# Shaping a nanobody against a META domain-containing protein

The target is a META domain-containing protein from Micromonospora, possibly a single domain of it. The binder is a 116-residue nanobody.

Target sequence: MASSPIVGVWRVRAEGAPFPYHMFAFHSDGILHQSNPPAGNTTTSDTAGLGVWEDRGGAVKARLEEYRLACHDHSITRGVIELTLSVSHNSFTGTAEFNVYDVDDKHLDGPLYATVEGQKVTLV

Starting nanobody: EVQLVESGGGLVQPGRSLTLSCAASGFTVSSYNMGWYRQAPGKQRELVAAIFKGVIHYADSVKGRFTISRDNAKNSIYLQMNSLRPEDTALYYCAAQLFPDPIRYWGQGTQVTVSS

This is the structural model for those sequences.
């Protein structure tokens, strides 16, 4: 998984999301971090996303997971985001599929989709 | 204000077809995860079909029989239901949701009844 053009830090925009701005860090060892706002979205407080990725020869596949605390009743769910990305130079485009599970892995909601695009952070 | 208005439900015989429509206002359907859900009496509401951009998802129970589509000019989505079965009897809802917000906007529903 080393030597992929996806390795690095990216500014990411997800179309169709109420908070569409994120940072992704793709580590050369196959680990992926996603930033989230500390307060979460309008209805949940979310942990940062952690996950894994693999470059499959022209497409990057990734899975991010986060825990979510509902603001209204404090129930806990797990969000799973599956990404398929196409990287070109210092940009990427792709799709995200989101599903929600309870803490016992029962599927609760989804799939939901978004399109994503990224721009690589570089030193000036 | 967000509104979703379903239409096209009714009583039909098994094996026949219906087309449901959902007209949206207050947002652009192409920017939302749009979906059809159904709820039979005494059962949980279930996703039937979803559409976002060029991505479409169907529940296994309807795959091959139902078709979701979107008309951006009319700001509407549709559900073509073919080969209807008595177990498709339910109140059908249109829904809109932003990724990954758990809040969903719902229509009031349209009844589909399949019986001989």
């Amino acid at each position: 998984m080393a030597s992929s053009p996806i390795v690095g830090v990216w500014r990411v925009r997800a179309e169709g999301a109420p908070f569409p701005y994120h940072m992704f860090a793709f580590h050369s060892d196959g680990i992926l971090h996603q930033s989230n706002p500390p307060a979460g979205n309008t209805t949940t407080s979310d942990t940062a996303g952690l996950g894994v990725w693999e470059d499959r020869g022209g497409a990057v596949k990734a899975r991010l997971e986060e825990y979510r605390l509902a603001c209204h009743d404090h129930s806990i769910t797990r969000g799973v985001i599956e990404l398929t990305l196409s990287v070109s130079h210092n940009s990427f485009t792709g799709t995200a599929e989101f599903n929600v599970y309870d803490v016992d892995d029962k599927h609760l909601d989804g799939p939901l989709y978004a399109t994503v695009e990224g721009q690589k952070v570089t030193l000036v | 204000e967000v509104q979703l208005v379903e239409s096209g439900g009714g009583l039909v015989q098994p094996g026949r077809s219906l087309t449901l429509s959902c007209a949206a206002s207050g947002f652009t359907v192409s920017s939302y995860n749009m979906g059809w859900y159904r709820q039979a009496p005494g059962k949980q509401r279930e996703l039937v079909a979803a559409i976002f951009k060029g991505v479409i998802h169907y529940a296994d129970s309807v795959k091959g029989r139902f078709t979701i589509s979107r008309d951006n000019a009319k700001n509407s989505i549709y559900l073509q239901m073919n080969s209807l079965r008595p177990e498709d009897t339910a109140l059908y809802y249109c829904a809109a949701q932003l990724f990954p917000d758990p809040i969903r906007y719902w229509g009031q529903g349209t009844q589909v009844t399949v019986s001989s």

The site includes the target's strand residues Glu15, Thr95 and Leu112 to Thr115, along with loop residues such as Gly16 to Pro18, Asn41 to Thr43 and Asp109 to Pro111. Numbering is sequential along each chain and follows no antibody scheme. All structures and outcomes here are computed predictions, untested by experiment.

Each mutant is made from, and compared with, the best design so far, called the template. Replacements are always in the binder.

## The binding loops and the strand around target Tyr113

Problem: What happens on changing Phe99 to Met in CDR3?

Solution: Computed binding holds about level, and the template stays. Both side chains lie against target Ala96, Phe98, Leu112, Tyr113 and Ala114, although the mutant loses a backbone hydrogen bond to target Gly16. A flexible hydrophobic chain seems able to stand in for the ring.

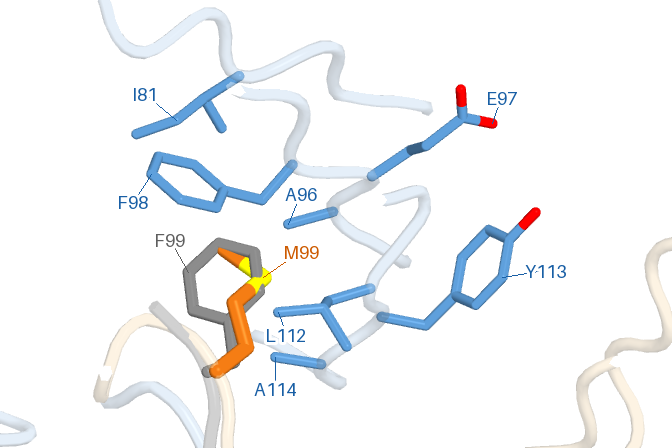
Phe99 to Met, with the old side chain gray, the new one orange and target residues, including Phe98, Leu112 and Tyr113, blue. Here and below, any dashes link polar atoms that lie close in one sampled model; the text goes by what most predictions agree on, which may be fewer bonds.

Problem: How does a mutant combining Ser31 to Ile, Asn33 to Leu and Phe52 to Glu fare?

Solution: It is far inferior by the score and cannot be placed reliably on the target. Ser31 has no steady contact in the template, but Asn33 hydrogen-bonds to the backbone of target Tyr113, and Phe52 rests on target Tyr113 and Ala114. Leucine cannot make that bond, and glutamate brings charge to a largely nonpolar patch. Either could contribute.

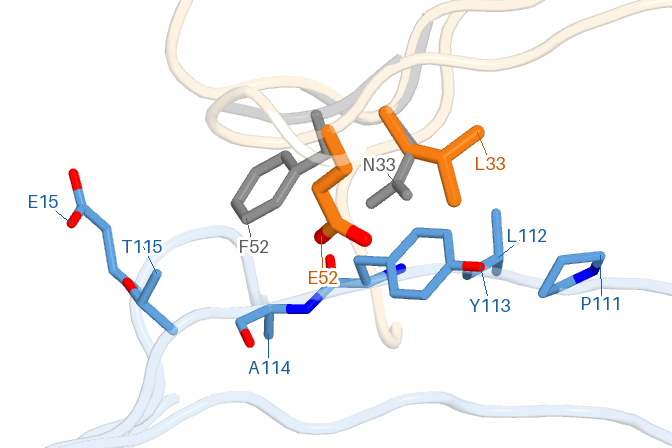
Phe52 to Glu and Asn33 to Leu, laid onto the template's pose near target Glu15 and Pro111 to Thr115.

Problem: What comes of changing Val55 to Ile in CDR2?

Solution: Computed binding goes up, and this mutant becomes the template. Valine touches target Tyr113, while isoleucine, one carbon larger, also reaches target Thr95. Binder Lys53 now settles against target Glu15 as well. Fuller packing probably explains the gain.

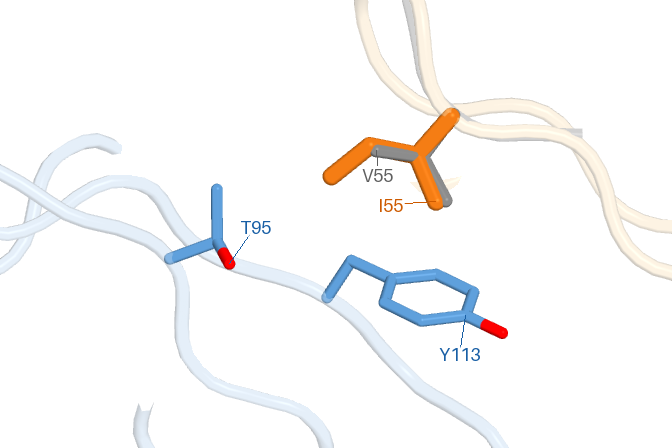
Val55 to Ile beside target Thr95 and Tyr113.

Problem: Next door, what does Gly54 to Asp do?

Solution: The mutant is about equal by the score and is not kept. Neither residue makes steady contact with the target, so the added charge presumably has little to act on.

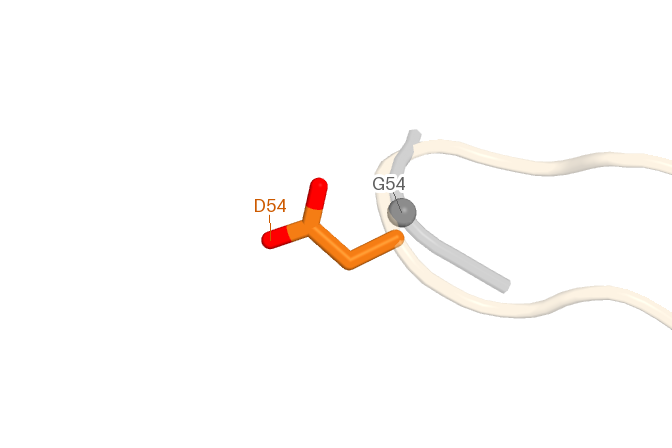
Gly54 to Asp, with no target residue near enough to draw.

Problem: What if Gly54 to Asp comes with His57 to Tyr and Gln97 to Arg?

Solution: The combination is predicted to boost binding, and all three replacements enter the template. Tyr57 covers target Pro111 and Tyr113, as histidine does. Arg97 keeps glutamine's contact with target Leu112 and adds a salt bridge to target Asp109. Elsewhere, binder Leu47 meets target Pro111, and binder Ile103 leaves target Thr43. Asp54 still has no partner and changes little alone, so the gain likely comes from position 57, 97 or both.

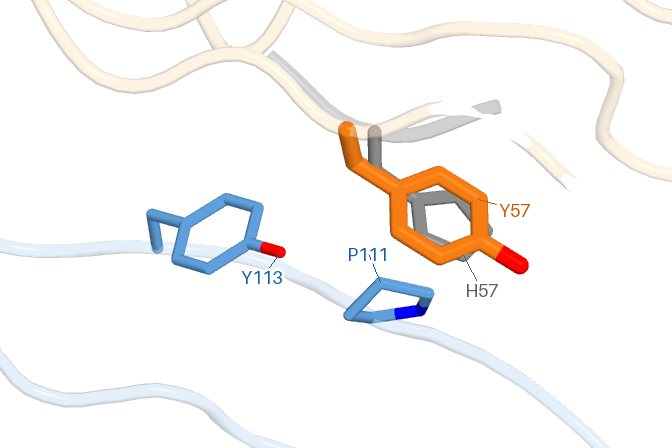
His57 to Tyr beside target Pro111 and Tyr113.

Problem: What follows from Phe52 to Arg, Tyr57 to Lys and Asp101 to Phe?

Solution: Computed binding goes down sharply, leaving no trustworthy pose. Both rings lying against target Tyr113 give way to flexible, positively charged chains, which probably cover it poorly. Asp101 only grazes target Pro18 and Leu112 in the template, but its share of the loss cannot be separated.

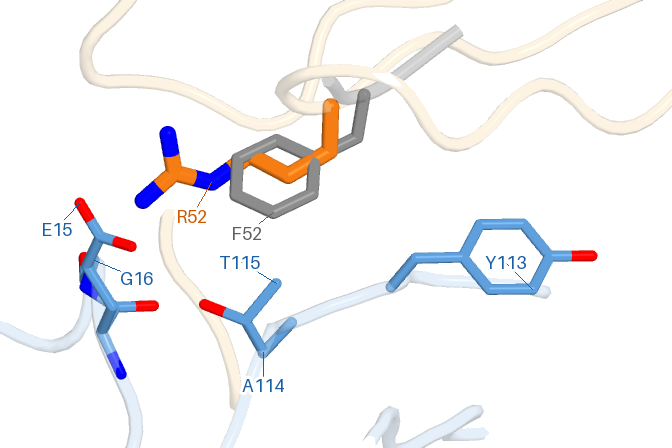
Phe52 to Arg near target Glu15, Gly16, Tyr113 and Ala114.

## Hydrophobic residues of CDR3

Problem: How does the design respond to changing Ile103 to Gly?

Solution: Computed binding is essentially unchanged, and the template stays. Ile103 has no steady target contact in this template, nor does glycine, so removing the side chain appears to cost the interface little.

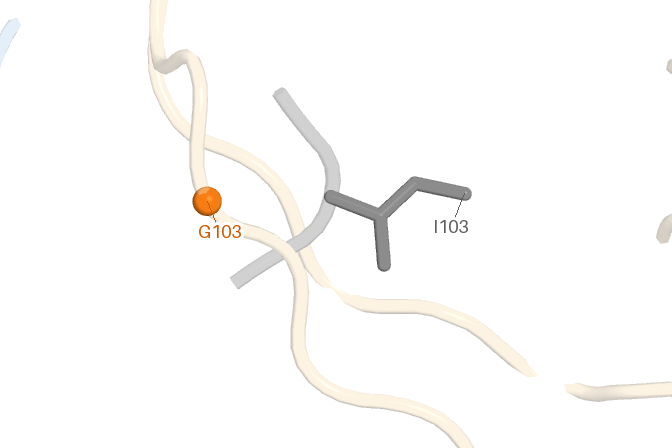
Ile103 to Gly, with the old binder laid onto the new pose and no target residue close enough to show.

Problem: What is the effect of Phe99 to Val?

Solution: The mutant is comparable by the score and is not adopted. Valine keeps the backbone hydrogen bond to target Gly16 and contact with target Phe98, Leu112 and Tyr113, but gives up target Ala17, Ala96, Glu97 and Ala114. Binder Leu98 gains contact with target Gly16. As with methionine, the full ring seems dispensable.

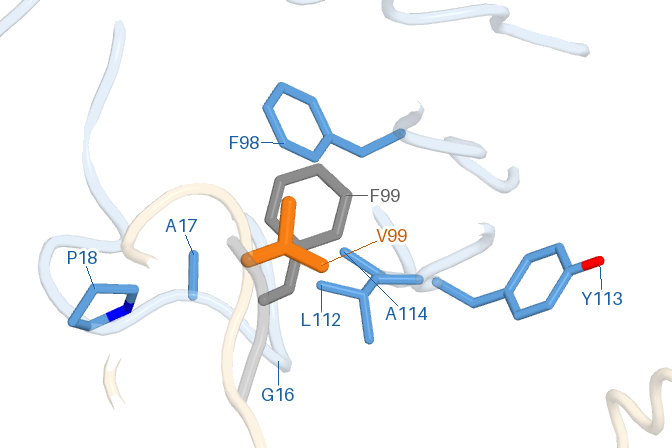
Phe99 to Val among target Gly16, Phe98, Leu112 and Tyr113.

## Where CDR1 and CDR2 meet the strands

Problem: What does Phe52 to Leu do?

Solution: It is predicted to diminish binding, so Phe52 stays. Leucine still touches target Tyr113 and Ala114 but misses target Gly16. Hydrophobic character alone apparently does not replace the ring's reach and flat face.

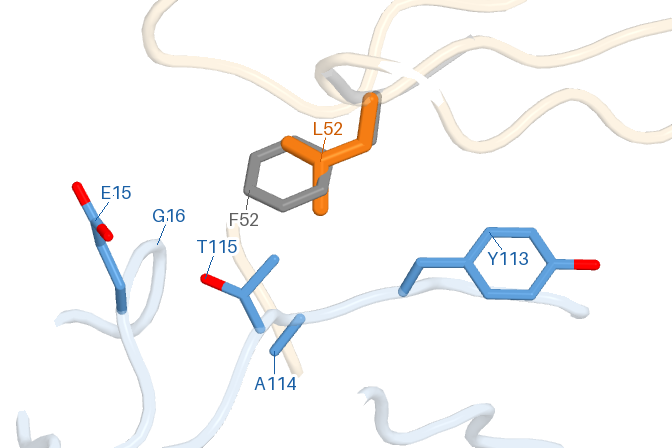
Phe52 to Leu near target Gly16, Tyr113 and Ala114.

Problem: How do Asn33 to Tyr, Lys53 to Pro and Arg97 to Ile fare together?

Solution: The mutant is far inferior by the score, and its placement is uncertain. It removes the side chains that bond to the backbone of target Tyr113 (Asn33), to target Glu15 and Thr115 (Lys53), and to target Asp109 (Arg97). Proline may also distort CDR2. No single replacement can be blamed.

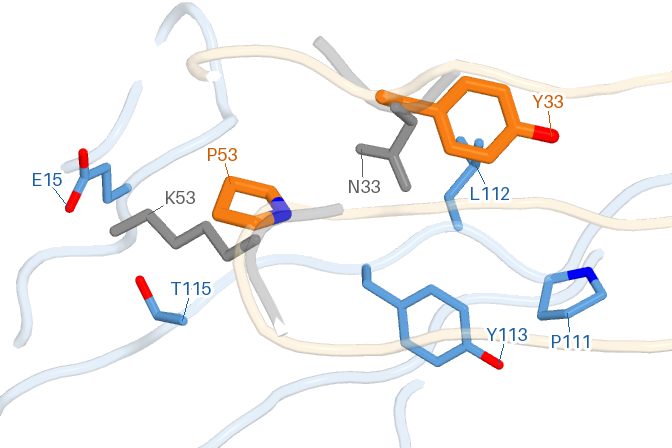
Asn33 to Tyr and Lys53 to Pro, laid onto the template's pose near target Glu15, Leu112, Tyr113 and Thr115.

Problem: What about Asn33 to Leu, Ile55 to Ser and Asp101 to Asn?

Solution: Computed binding goes down steeply, with no dependable pose. Leucine lacks the amide that Asn33 offers the target backbone, and serine is probably too small to span target Thr95 and Tyr113 as Ile55 does. Asp101 only brushes the target, making its replacement the least likely cause.

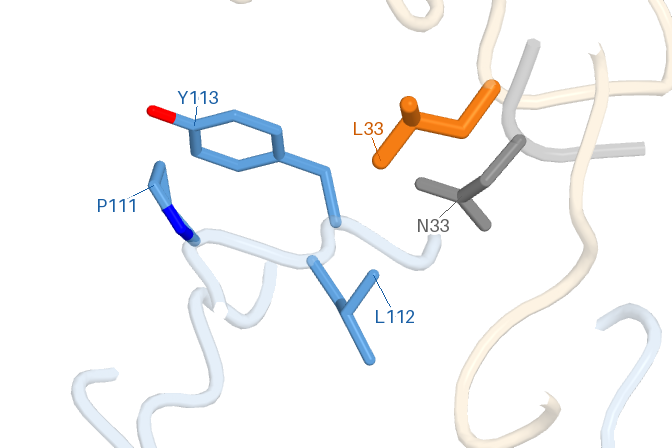
Asn33 to Leu near target Pro111, Leu112 and Tyr113.

Problem: What does Asn33 to Val do on its own?

Solution: It is predicted to diminish binding greatly, and no convincing complex forms. Asparagine nestles against target Leu112 and Tyr113 while hydrogen-bonding to the latter's backbone. Valine is similar in size but branched and nonpolar, so it may leave that backbone group without a partner. This fits the losses in all the earlier mutants lacking Asn33.

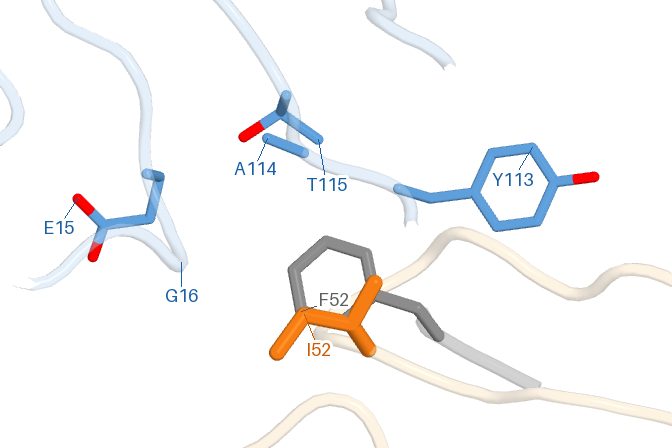
Asn33 to Val beside target Leu112 and Tyr113.

Problem: How does Phe52 to Ile compare with the template?

Solution: It is far inferior by the score, with no reliable pose. Isoleucine branches nearer the backbone than leucine, which may make it an even poorer substitute for the ring over target Gly16, Tyr113 and Ala114.

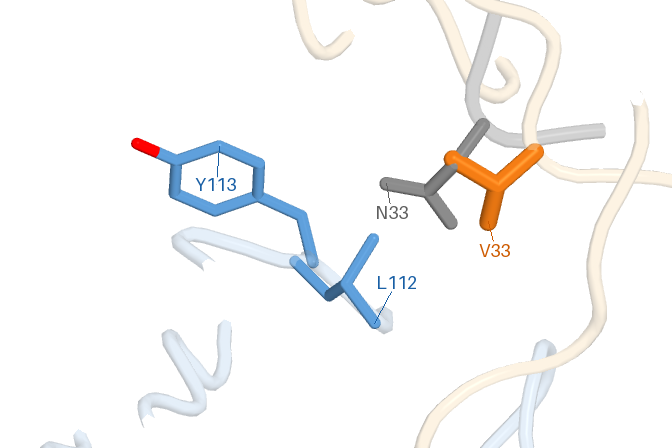
Phe52 to Ile near target Gly16, Tyr113 and Ala114.

Problem: What results from Lys53 to Ser, Ile55 to Trp and Pro100 to Phe?

Solution: Computed binding goes down a long way. Serine loses lysine's salt bridge to target Glu15 and hydrogen bond to target Thr115, while Trp55 retains target Thr95 and Tyr113. Phe100 keeps proline's contact with target Phe98, adds target Ile81 and makes a backbone hydrogen bond to target Arg68. Binder Leu98 gains target Gly16, and binder Leu47 loses target Pro111. The missing lysine bonds are a plausible cause, though either bulky newcomer could contribute.

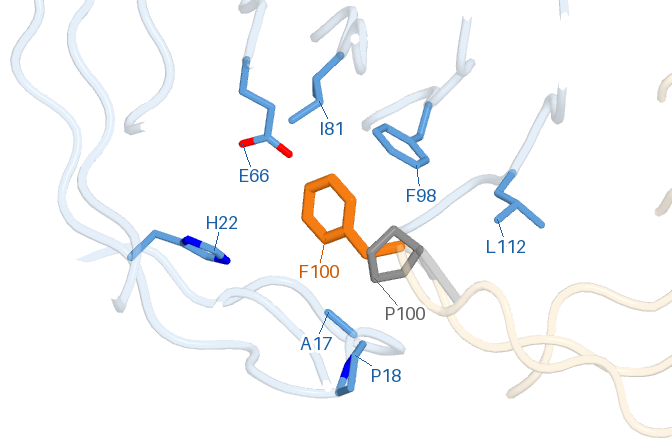
Pro100 to Phe among target Pro18, Ile81 and Phe98.

Problem: What happens on changing Tyr57 to Asn?

Solution: The replacement is predicted to diminish binding severely. Asparagine hydrogen-bonds to target Tyr113 but gives up the ring's packing against that residue and target Pro111. Binder Leu47, Phe52 and Lys53 also lose packing against target Pro111, Gly16 and Glu15, respectively. The ring may help seat this whole face of the nanobody.

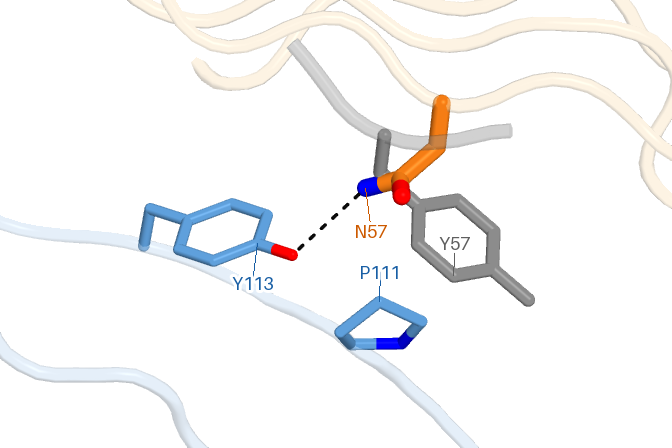
Tyr57 to Asn beside target Pro111 and Tyr113.

Problem: Where does Phe52 to Gly lead?

Solution: Computed binding goes down heavily, and the binder finds no credible position. Glycine has no side chain to cover target Gly16, Tyr113 and Ala114, and it may loosen the loop too.

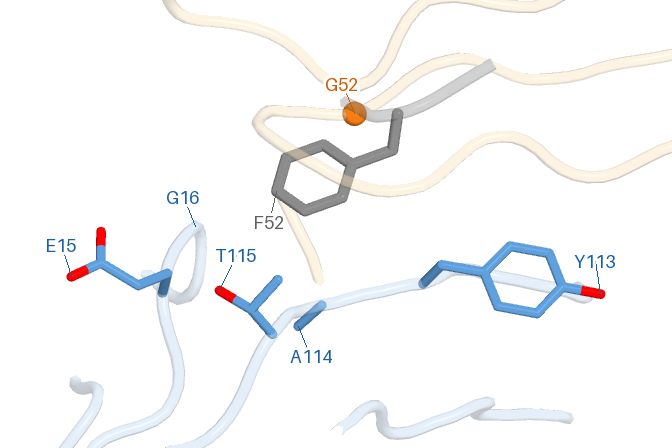
Phe52 to Gly near target Gly16, Tyr113 and Ala114.

## CDR3 and the loop around target Asp109

Problem: What is the effect of Arg97 to Leu?

Solution: The mutant is superior by the score and becomes the template. Leucine gives up the salt bridge to target Asp109 but stays against target Leu112, a natural partner for a nonpolar chain. Binder Phe52 gains contact with target Glu15. Binder Phe99 now lies on target Gly16, Ala17 and Pro18, losing its backbone hydrogen bond and its contact with target Ala96 and Phe98. The gain may reflect the hydrophobic match, this rearrangement or both.

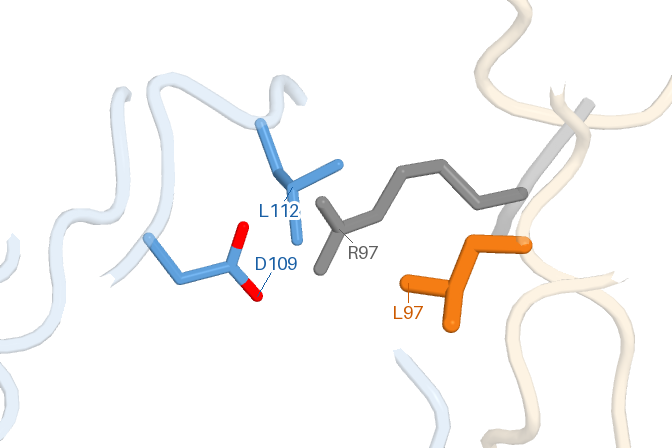
Arg97 to Leu beside target Asp109 and Leu112.

Problem: How does a mutant with Tyr57 to Val, Phe99 to Asn and Arg104 to Glu fare?

Solution: It is far inferior by the score and is set aside. Val57 touches target Tyr113 but misses Pro111, and Asn99 only skims the target loop that phenylalanine covers. Glu104 puts a negative charge beside target Asp109, where arginine forms a salt bridge. Binder Ala50 and Ile55 gain contacts, while Lys53, Asp101 and Pro102 lose some. Repulsion and thinner packing are both plausible causes.

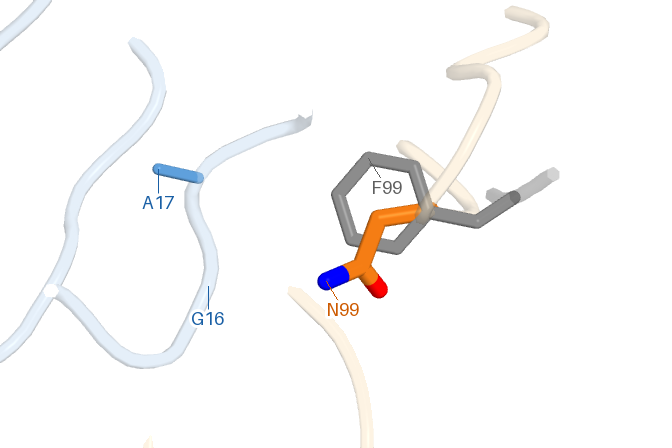
Phe99 to Asn near target Gly16 and Ala17, with the old binder laid onto the new pose.

## The whole interface

The best design carries Gly54 to Asp, Val55 to Ile, His57 to Tyr and Gln97 to Leu. It is far superior to the start by the score, and its interface is predicted with moderate confidence.

Final nanobody: EVQLVESGGGLVQPGRSLTLSCAASGFTVSSYNMGWYRQAPGKQRELVAAIFKDIIYYADSVKGRFTISRDNAKNSIYLQMNSLRPEDTALYYCAALLFPDPIRYWGQGTQVTVSS

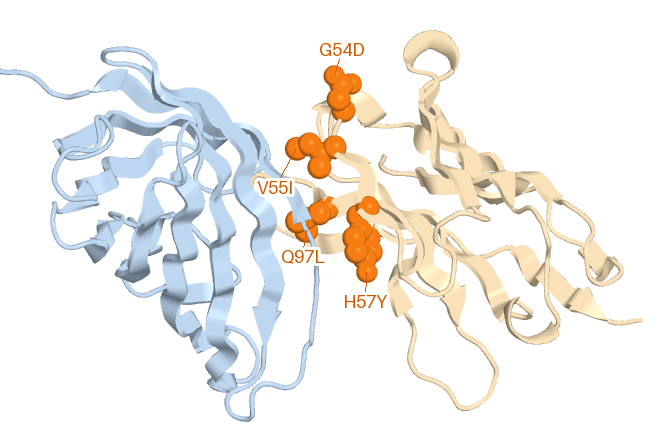
The final complex, with the target pale blue, the binder pale orange and side chains that differ from the start as orange spheres.

The predictions favor a binder that closely covers the target from Pro111 to Thr115. On the binder, that means Asn33 to hydrogen-bond to the target backbone, aromatic rings at 52 and 57 against target Tyr113, isoleucine over valine at 55, and leucine over arginine at 97. Lys53 and Arg104 complement target Glu15 and Asp109, although the evidence for them comes only from combined replacements. Binder positions 54 and 103 tolerate the changes tried, and 99 accepts other hydrophobic residues in earlier templates.

The predictions disfavor a nonpolar residue at 33 and the loss of either ring, even in exchange for a hydrogen bond at 57. More tentatively, they argue against removing the positive charge near target Glu15 or placing a negative one beside target Asp109.